The target is the polyketide cyclase / dehydrase and lipid transport protein from Amycolatopsis.

Target sequence: MTEQQLPVLDEHRIVVHADAETTWRAVNQVAEHFSGRLATAYAWAVRCADWKATGPRPLAEGSTVPGFRVAVAERPHRLVLAGRHLFSEYRLTFRLESVSEEQTVVRAESRARFPGVAGAGYRLLVVGSGGHVFGMRRLLGTIARLANG

Starting minibinder: REDFDMTEEEEEEFESFKERAFRLFFEFVEVVKKSNKKDGGGNKKIIIILFPVFLLFFLELKKEN

The two are predicted to dock like this:
């Protein structure tokens, strides 16, 4: 539902020395790599609506990875992942902007809400600790390393 | 495979995050205990639910390789 937009949490960016199509493939590879057994167990434990990886690969609308469902897949420029669990409702948007034939800027925008005392506690532990920022930086760094290849 | 491994910078950031996360968790436990003058099982439920989640989140960020 998009009647109410989720509040923006943050945005991270990285410059990739590859075209948008190559970068898109790297985004998909990273999403697949970080969809292992630990991610699935985490998603199940927090009762993610979409805890199990299903659907088409490369990622298309309706595909799932642990914790997310693909709401939009406009290859090679825009990928929107949406999810919710016991503590949070969230959306992660990747925008791939071609700067040149050999350079793409990837922006990862996170939006989320954290309802109640339990949500506030979860936010403190995940965002307040620096874990979310670390995870996003690692994710983008890995995308760049794969795409720059 | 090497593309998915943590870099030295990422390892340092992870260690810093780890210290903050444990400190914040124990501070949160104290806040939950203080926020309810009734010593109730309800507040223990929040801690009991969040602790395993915290541990799994920590392991997930450390890595999958």
């Amino acid at each position: 539902m998009t009647e109410q937009q989720l509040p923006v949490l943050d945005e991270h960016r990285i410059v990739v020395h590859a075209d948008a199509e190559t970068t898109w493939r790297a985004v998909n590879q990273v999403a697949e790599h970080f969809s292992g057994r630990l991610a699935t167990a985490y998603a199940w434990a927090v009762r993610c609506a979409d805890w199990k990886a299903t659907g088409p690969r490369p990622l298309a609308e309706g595909s799932t990875v642990p914790g997310f469902r693909v709401a939009v897949a406009e290859r090679p420029h825009r990928l929107v992942l949406a999810g919710r669990h016991l503590f949070s409702e969230y959306r992660l948007t990747f925008r791939l902007e071609s700067v040149s034939e050999e350079q793409t800027v990837v922006r990862a925008e996170s939006r989320a809400r954290f309802p109640g005392v339990a949500g506030a506690g979860y936010r403190l532990l995940v965002v307040g600790s620096g874990g979310h920022v670390f995870g996003m930086r690692r994710l983008l760094g890995t995308i760049a390393r794969l795409a720059n290849g | 495979r090497e593309d998915f491994d943590m870099t030295e910078e990422e390892e340092e950031e992870f260690e810093s995050f780890k210290e903050r996360a444990f400190r914040l968790f124990f501070e949160f436990v104290e806040v939950v205990k203080k926020s309810n003058k009734k010593d109730g099982g309800g507040n223990k439920k929040i801690i009991i639910i969040l602790f395993p989640v915290f541990l799994l989140f920590f392991l997930e960020l450390k890595k999958e390789n």

All structures and binding outcomes here are computed predictions, not measurements.

## Positions 1 and 10

What does R1I+E10S do to the starting binder, our first baseline? Predicted affinity falls, and the binder has no reliable placement. Its loop residue R1 had no lasting contact, but E10, on helix 1, lay against target R138 and formed a salt bridge with R145. Serine cannot supply that charge, a likely cost.

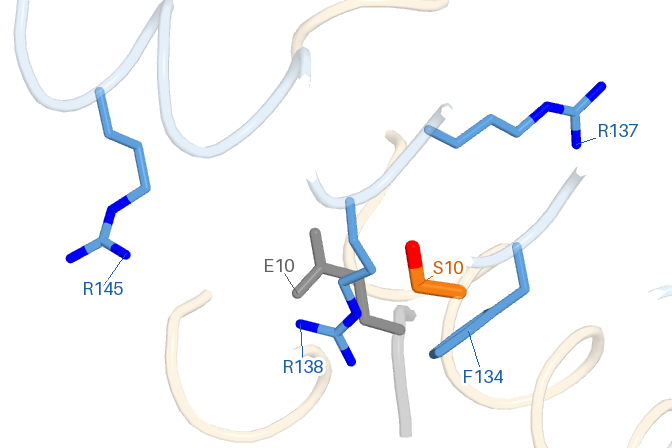
E10S near target R138 and R145, with the old side chain gray, the new one orange and target residues blue. The close-ups each come from a single predicted structure, whose polar contacts are dashed; the text follows the consensus of the predictions, so the two can differ.

## Positions 10, 13, 20 and 57

How about E10N+E13W+R20F+F57H? This candidate ranks far lower, its pose uncertain. Helix 1 loses the acid at 10 and gains aromatics where it met target F134 and the S129 backbone. On helix 2, polar histidine replaces a ring that rested on target Y42, V126 and G131. Any of these could hurt.

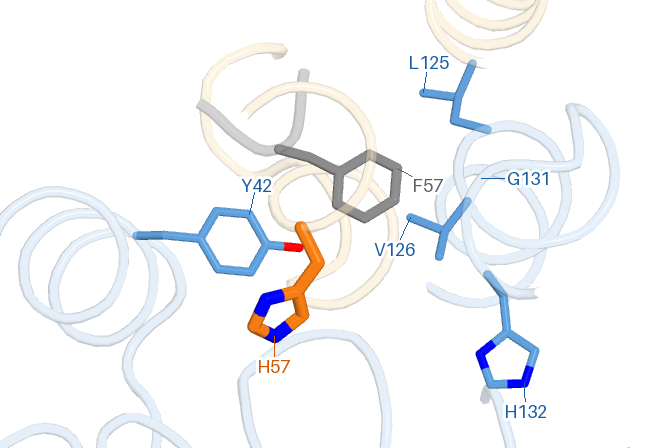
F57H, overlaid on the baseline pose, near target Y42, V126 and G131.

## Positions 1, 50, 57 and 60

Where does R1T+L50D+F57M+E60D land? Far lower, without a dependable pose. Binder L50 sat against target F87, G121 and Y122, a largely nonpolar patch where burying aspartate should be costly. The edits at 57 and 60 also alter contacting residues, so the blame may be shared.

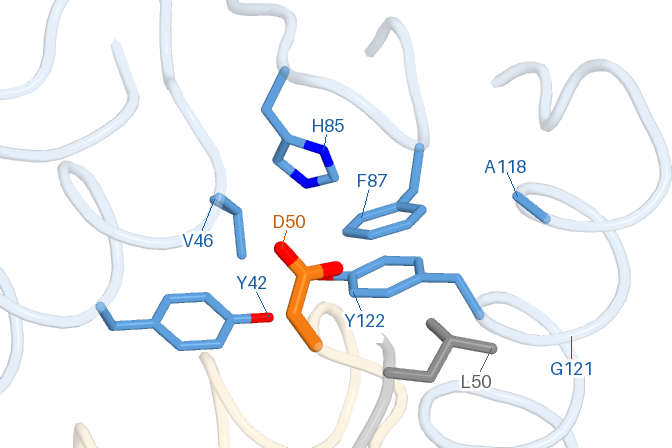
L50D, overlaid on the baseline pose, near target F87, G121 and Y122.

## Positions 5 and 56

What would you expect from D5E+L56D? Predicted affinity holds about level, and the baseline stays. Either acid at binder position 5 only grazes target R138 and R145. Position 56 gives up target Y42 and just brushes L38. The pose shifts, with binder F28 reaching target F87 and Y122, which may offset the lost contacts.

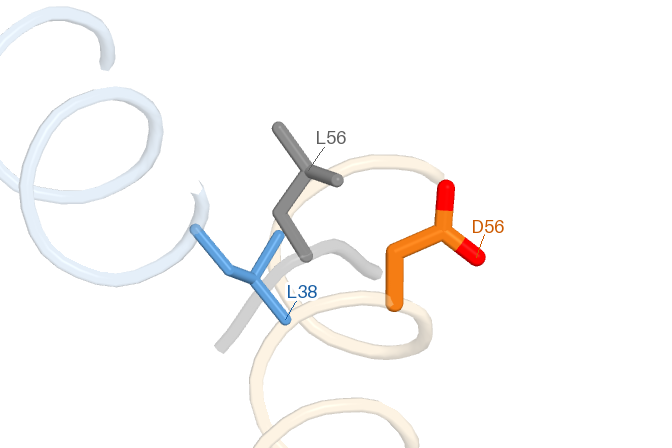
L56D near target L38, with the old binder overlaid on the new pose.

## Positions 10 and 14

Does E10Q+F14L help or hurt? It ranks lower, and its placement is unclear. Glutamine keeps glutamate's length but lacks the charge that paired with target R145, while leucine removes an aromatic ring from beside target F134. Either loss could explain the drop.

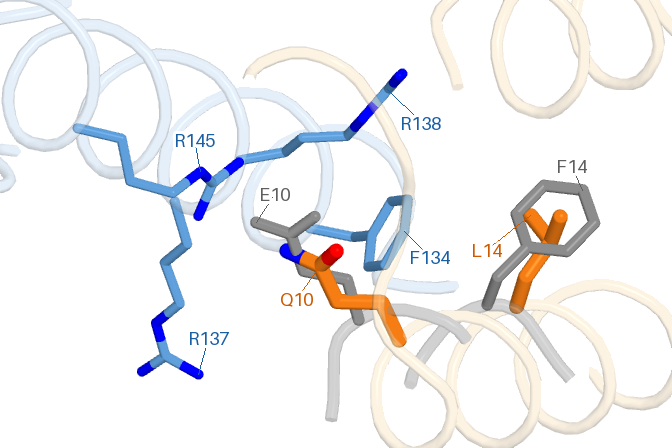
E10Q+F14L near target F134, R138 and R145.

## Positions 4, 14, 54 and 56

What follows from F4H+F14W+F54Y+L56V? Predicted affinity falls sharply, and no convincing pose emerges. The binder's loop residue F4 nestled among target V30, H33, T142 and L146, and its F54 touched target L125. More polar rings may suit these sites poorly, though the size changes at 14 and 56 could matter too.

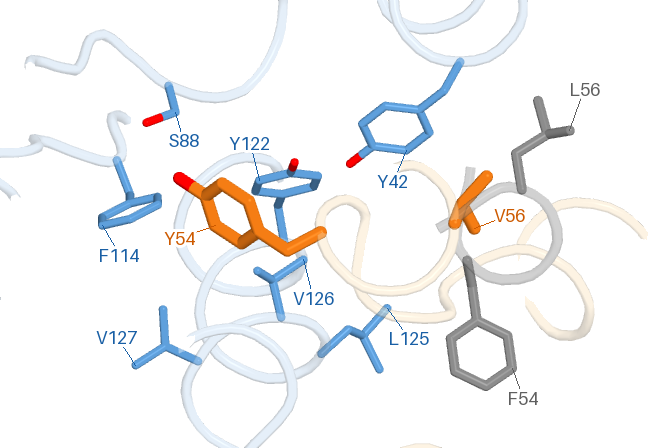
F54Y+L56V, overlaid on the baseline pose, near target Y42 and L125.

## Positions 54 and 60

And F54K+E60Q? The candidate ranks lower, with its position on the target unresolved. Lysine brings charge to a spot that faced the target's nonpolar L125. Binder E60 touched target L38 and A39 and hydrogen-bonded to the A39 backbone. Glutamine could plausibly do likewise, making lysine the likelier culprit.

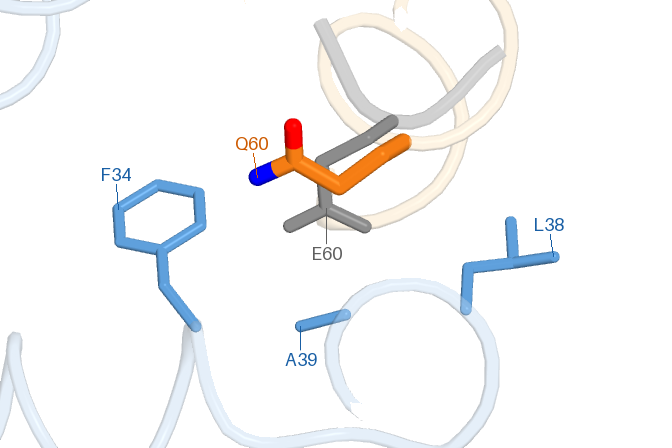
E60Q near target F34, L38 and A39.

## Positions 3, 13, 21 and 64

How does D3P+E13D+A21G+E64W fare? Predicted affinity rises, and this becomes the baseline. In the binder's closing loop, E64 only skimmed target H33. W64 now lies against target F34, F134, G135, R138 and L139, with a backbone hydrogen bond to R138.

Binder D13 adds a salt bridge to target R137, P3 adds packing against target R145, and G21 remains marginal. Elsewhere, binder E10 gains a salt bridge to target R138. A large ring covering nonpolar surface is an appealing explanation, but the four edits cannot be separated.

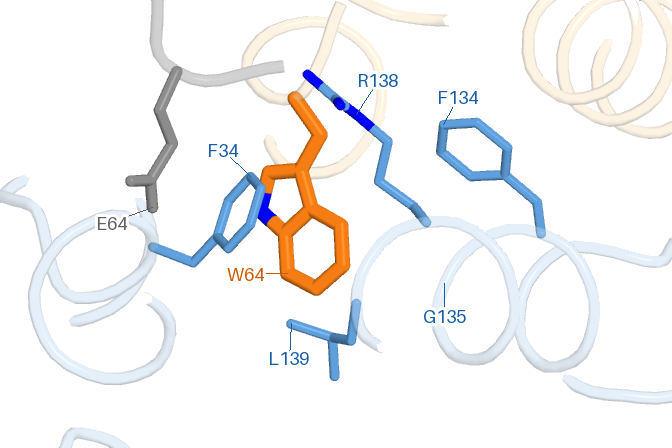
E64W near target F34, F134, G135, R138 and L139, with the old binder overlaid on the new pose.

## Positions 6, 10, 24 and 60

What does M6D+E10D+L24Q+E60T bring? A steep fall in predicted affinity, and no trustworthy pose. Binder M6 leaned on target F134 and R138, and binder L24 on target L124, G128 and S129. Making both polar probably weakens that packing, although the shorter side chains at 10 and 60 complicate the reading.

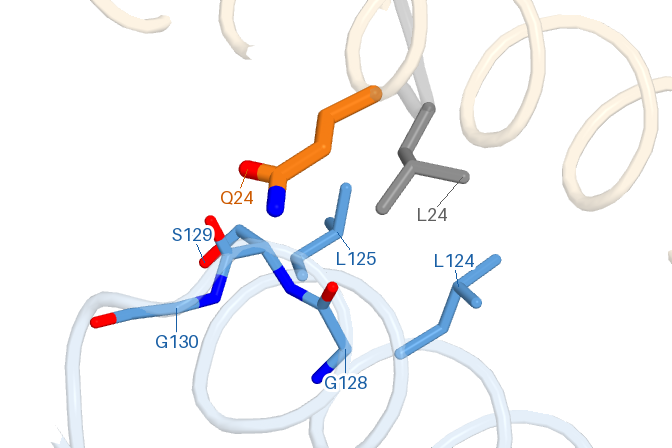
L24Q, overlaid on the baseline pose, near target L124, G128 and S129.

## Positions 5, 14, 35 and 63

Which way does D5E+F14H+S35A+K63H go? It ranks far lower and cannot be placed with confidence. Binder S35 had no regular contact, D5 bonded through its backbone to target R145, and K63 touched target L38. Since D5E appeared in a neutral candidate, suspicion falls more on losing the binder's F14 beside target F134.

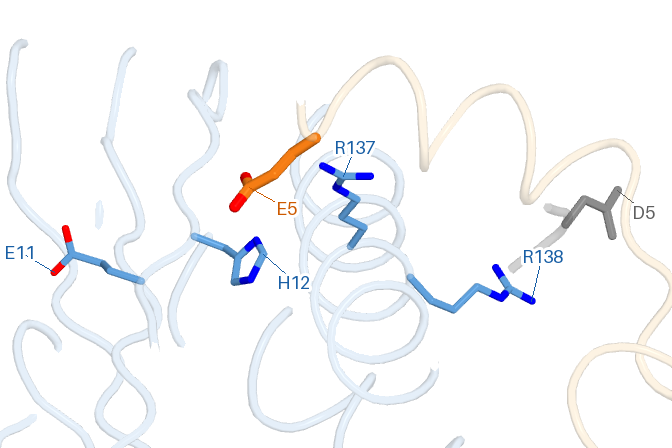
D5E, overlaid on the baseline pose, near target E11, H12, R137 and R138.

## Positions 10 and 53

What happens with E10R+V53A? Predicted affinity falls a long way, leaving the pose in doubt. Arginine would be expected to repel target R138 and R145, the former salt-bridge partners. Alanine also offers less nonpolar surface to target V46, F87 and Y122.

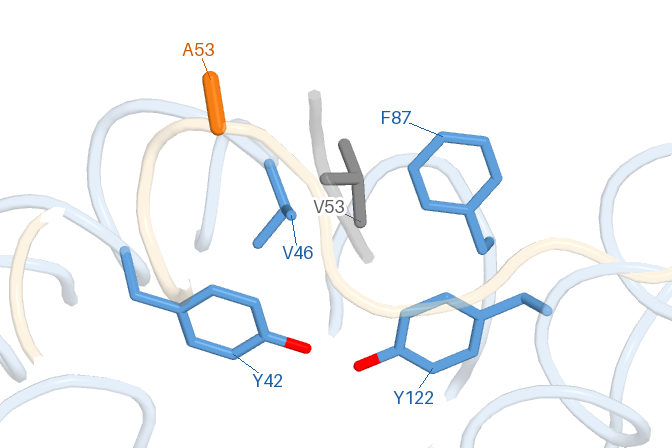
V53A, overlaid on the baseline pose, near target V46, F87 and Y122.

## Positions 28 and 57

Where would you rank F28Y+F57N? It comes out lower than the baseline. Binder Y28 keeps target G121 but loses L124, while binder N57 keeps target Y42 but loses V126 and G131. The salt bridge to target R137 also disappears. Both edits add polarity, apparently at the expense of packing.

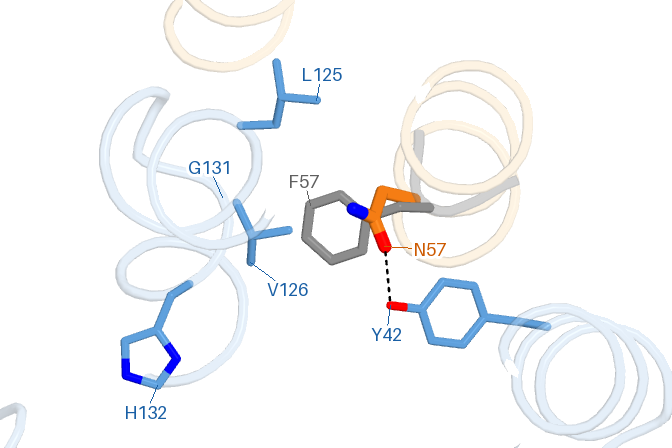
F57N near target Y42, V126 and G131.

## Positions 25 and 46

Does F25L+I46L change anything? It ranks higher and becomes the baseline. On helix 1, L25 still meets target L125, and on helix 2, L46 reaches target A118 as well as V117. The leucines may fit better, but contacts are lost elsewhere, so the gain is not clearly explained.

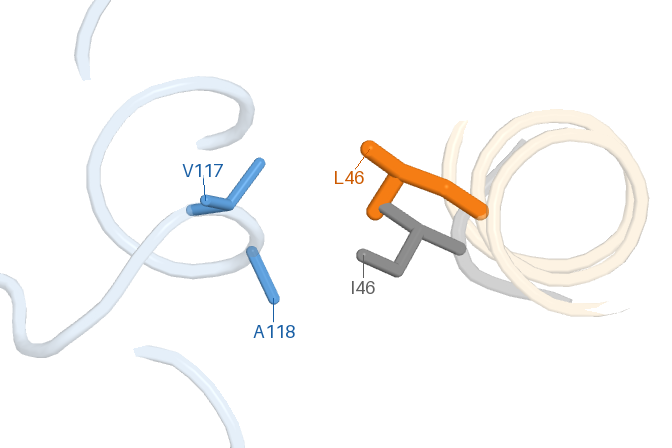
I46L near target V117 and A118.

## Positions 10 and 60

What about E10D+E60V? Predicted affinity rises, and both edits join the baseline. Binder D10 retains the salt bridges to target R138 and R145, suggesting that charge matters more here than length. Binder V60 gives up the hydrogen bond to target A39 but rests against L38, A39 and Y42, a patch that plausibly suits a nonpolar side chain. Neither edit is tested alone.

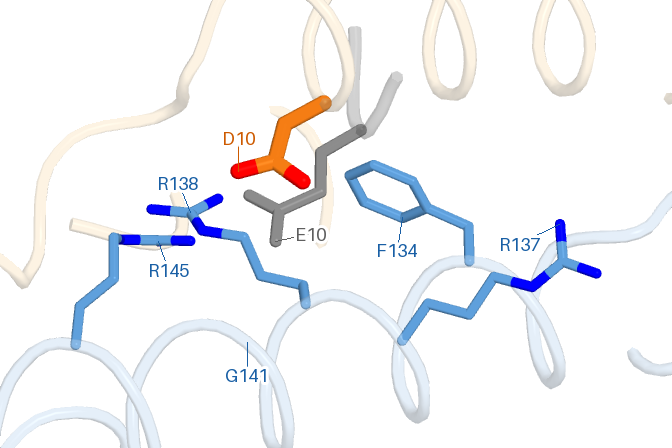
E10D near target R138 and R145.

## Positions 25 and 50

How does L25F+L50F compare? It ranks far lower. Binder position 25 touches target L125 either way. Binder F50 adds target A118 and L125 to its contacts, but its neighbours V53 and F54 lose target F87 and L125, respectively. The larger ring may prop helix 2 away from the surface.

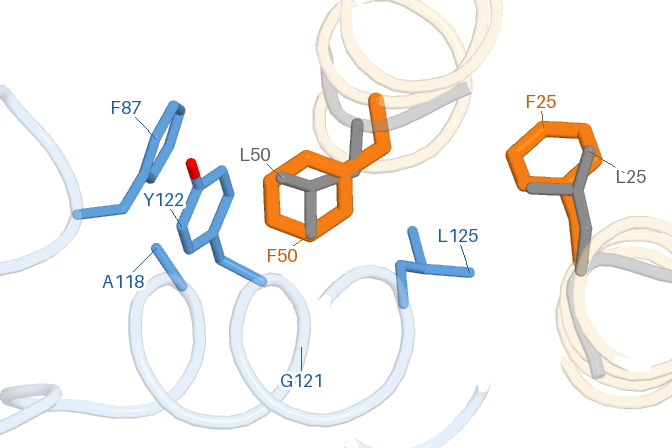
L25F+L50F near target F87, A118, Y122 and L125.

## Positions 4, 13, 14 and 64

What comes of F4E+D13W+F14V+W64Y? Predicted affinity falls heavily, with no clear pose. Glutamate replaces the ring that met target V30, H33 and T142, and tyrosine shrinks the one beside target F34. Binder positions 13 and 14, both against target F134, change size too. Several losses probably combine.

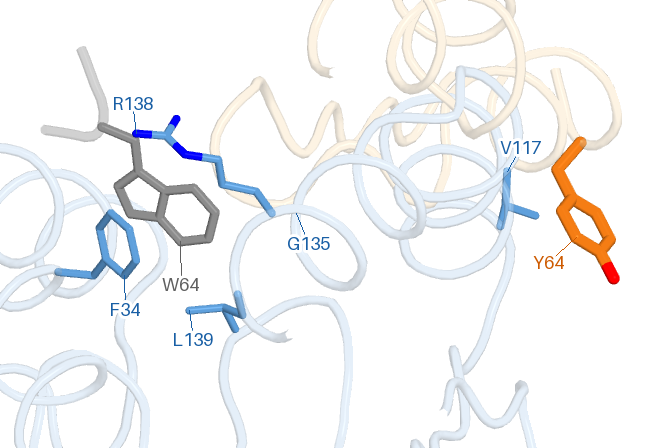
W64Y, overlaid on the baseline pose, near target F34, G135 and R138.

## What the predictions favor

The best design comes from the E10D+E60V candidate. It carries D3P+E10D+E13D+A21G+F25L+I46L+E60V+E64W and ranks far higher than the start.

Final sequence: REPFDMTEEDEEDFESFKERGFRLLFEFVEVVKKSNKKDGGGNKKLIIILFPVFLLFFLVLKKWN

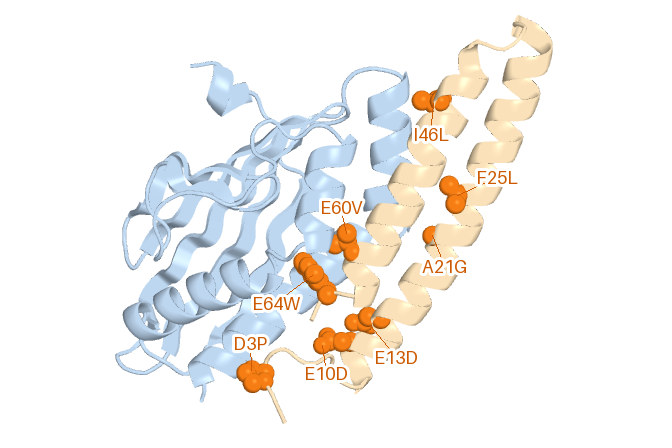
The final complex, with the target pale blue, the binder pale orange and side chains that differ from the start as orange spheres.

Because the edits come in groups, preferences at single positions are inferences. The predictions favor a broad nonpolar binder face, with an acid at position 10 opposite target R138 and R145. In the binder's loops, they favor phenylalanine at 4, methionine at 6 and tryptophan at 64. Helix 1 does best with phenylalanine at 14 against target F134, and leucines at 24 and 25 against target L124 and L125. Helix 2 does best with leucines at 46 and 50, valines at 53 and 60, and phenylalanines at 54 and 57.

The predictions argue against removing or reversing the charge at binder position 10, making the packing residues at 4, 14, 24, 50, 54 or 57 more polar, and crowding position 50 with an aromatic ring.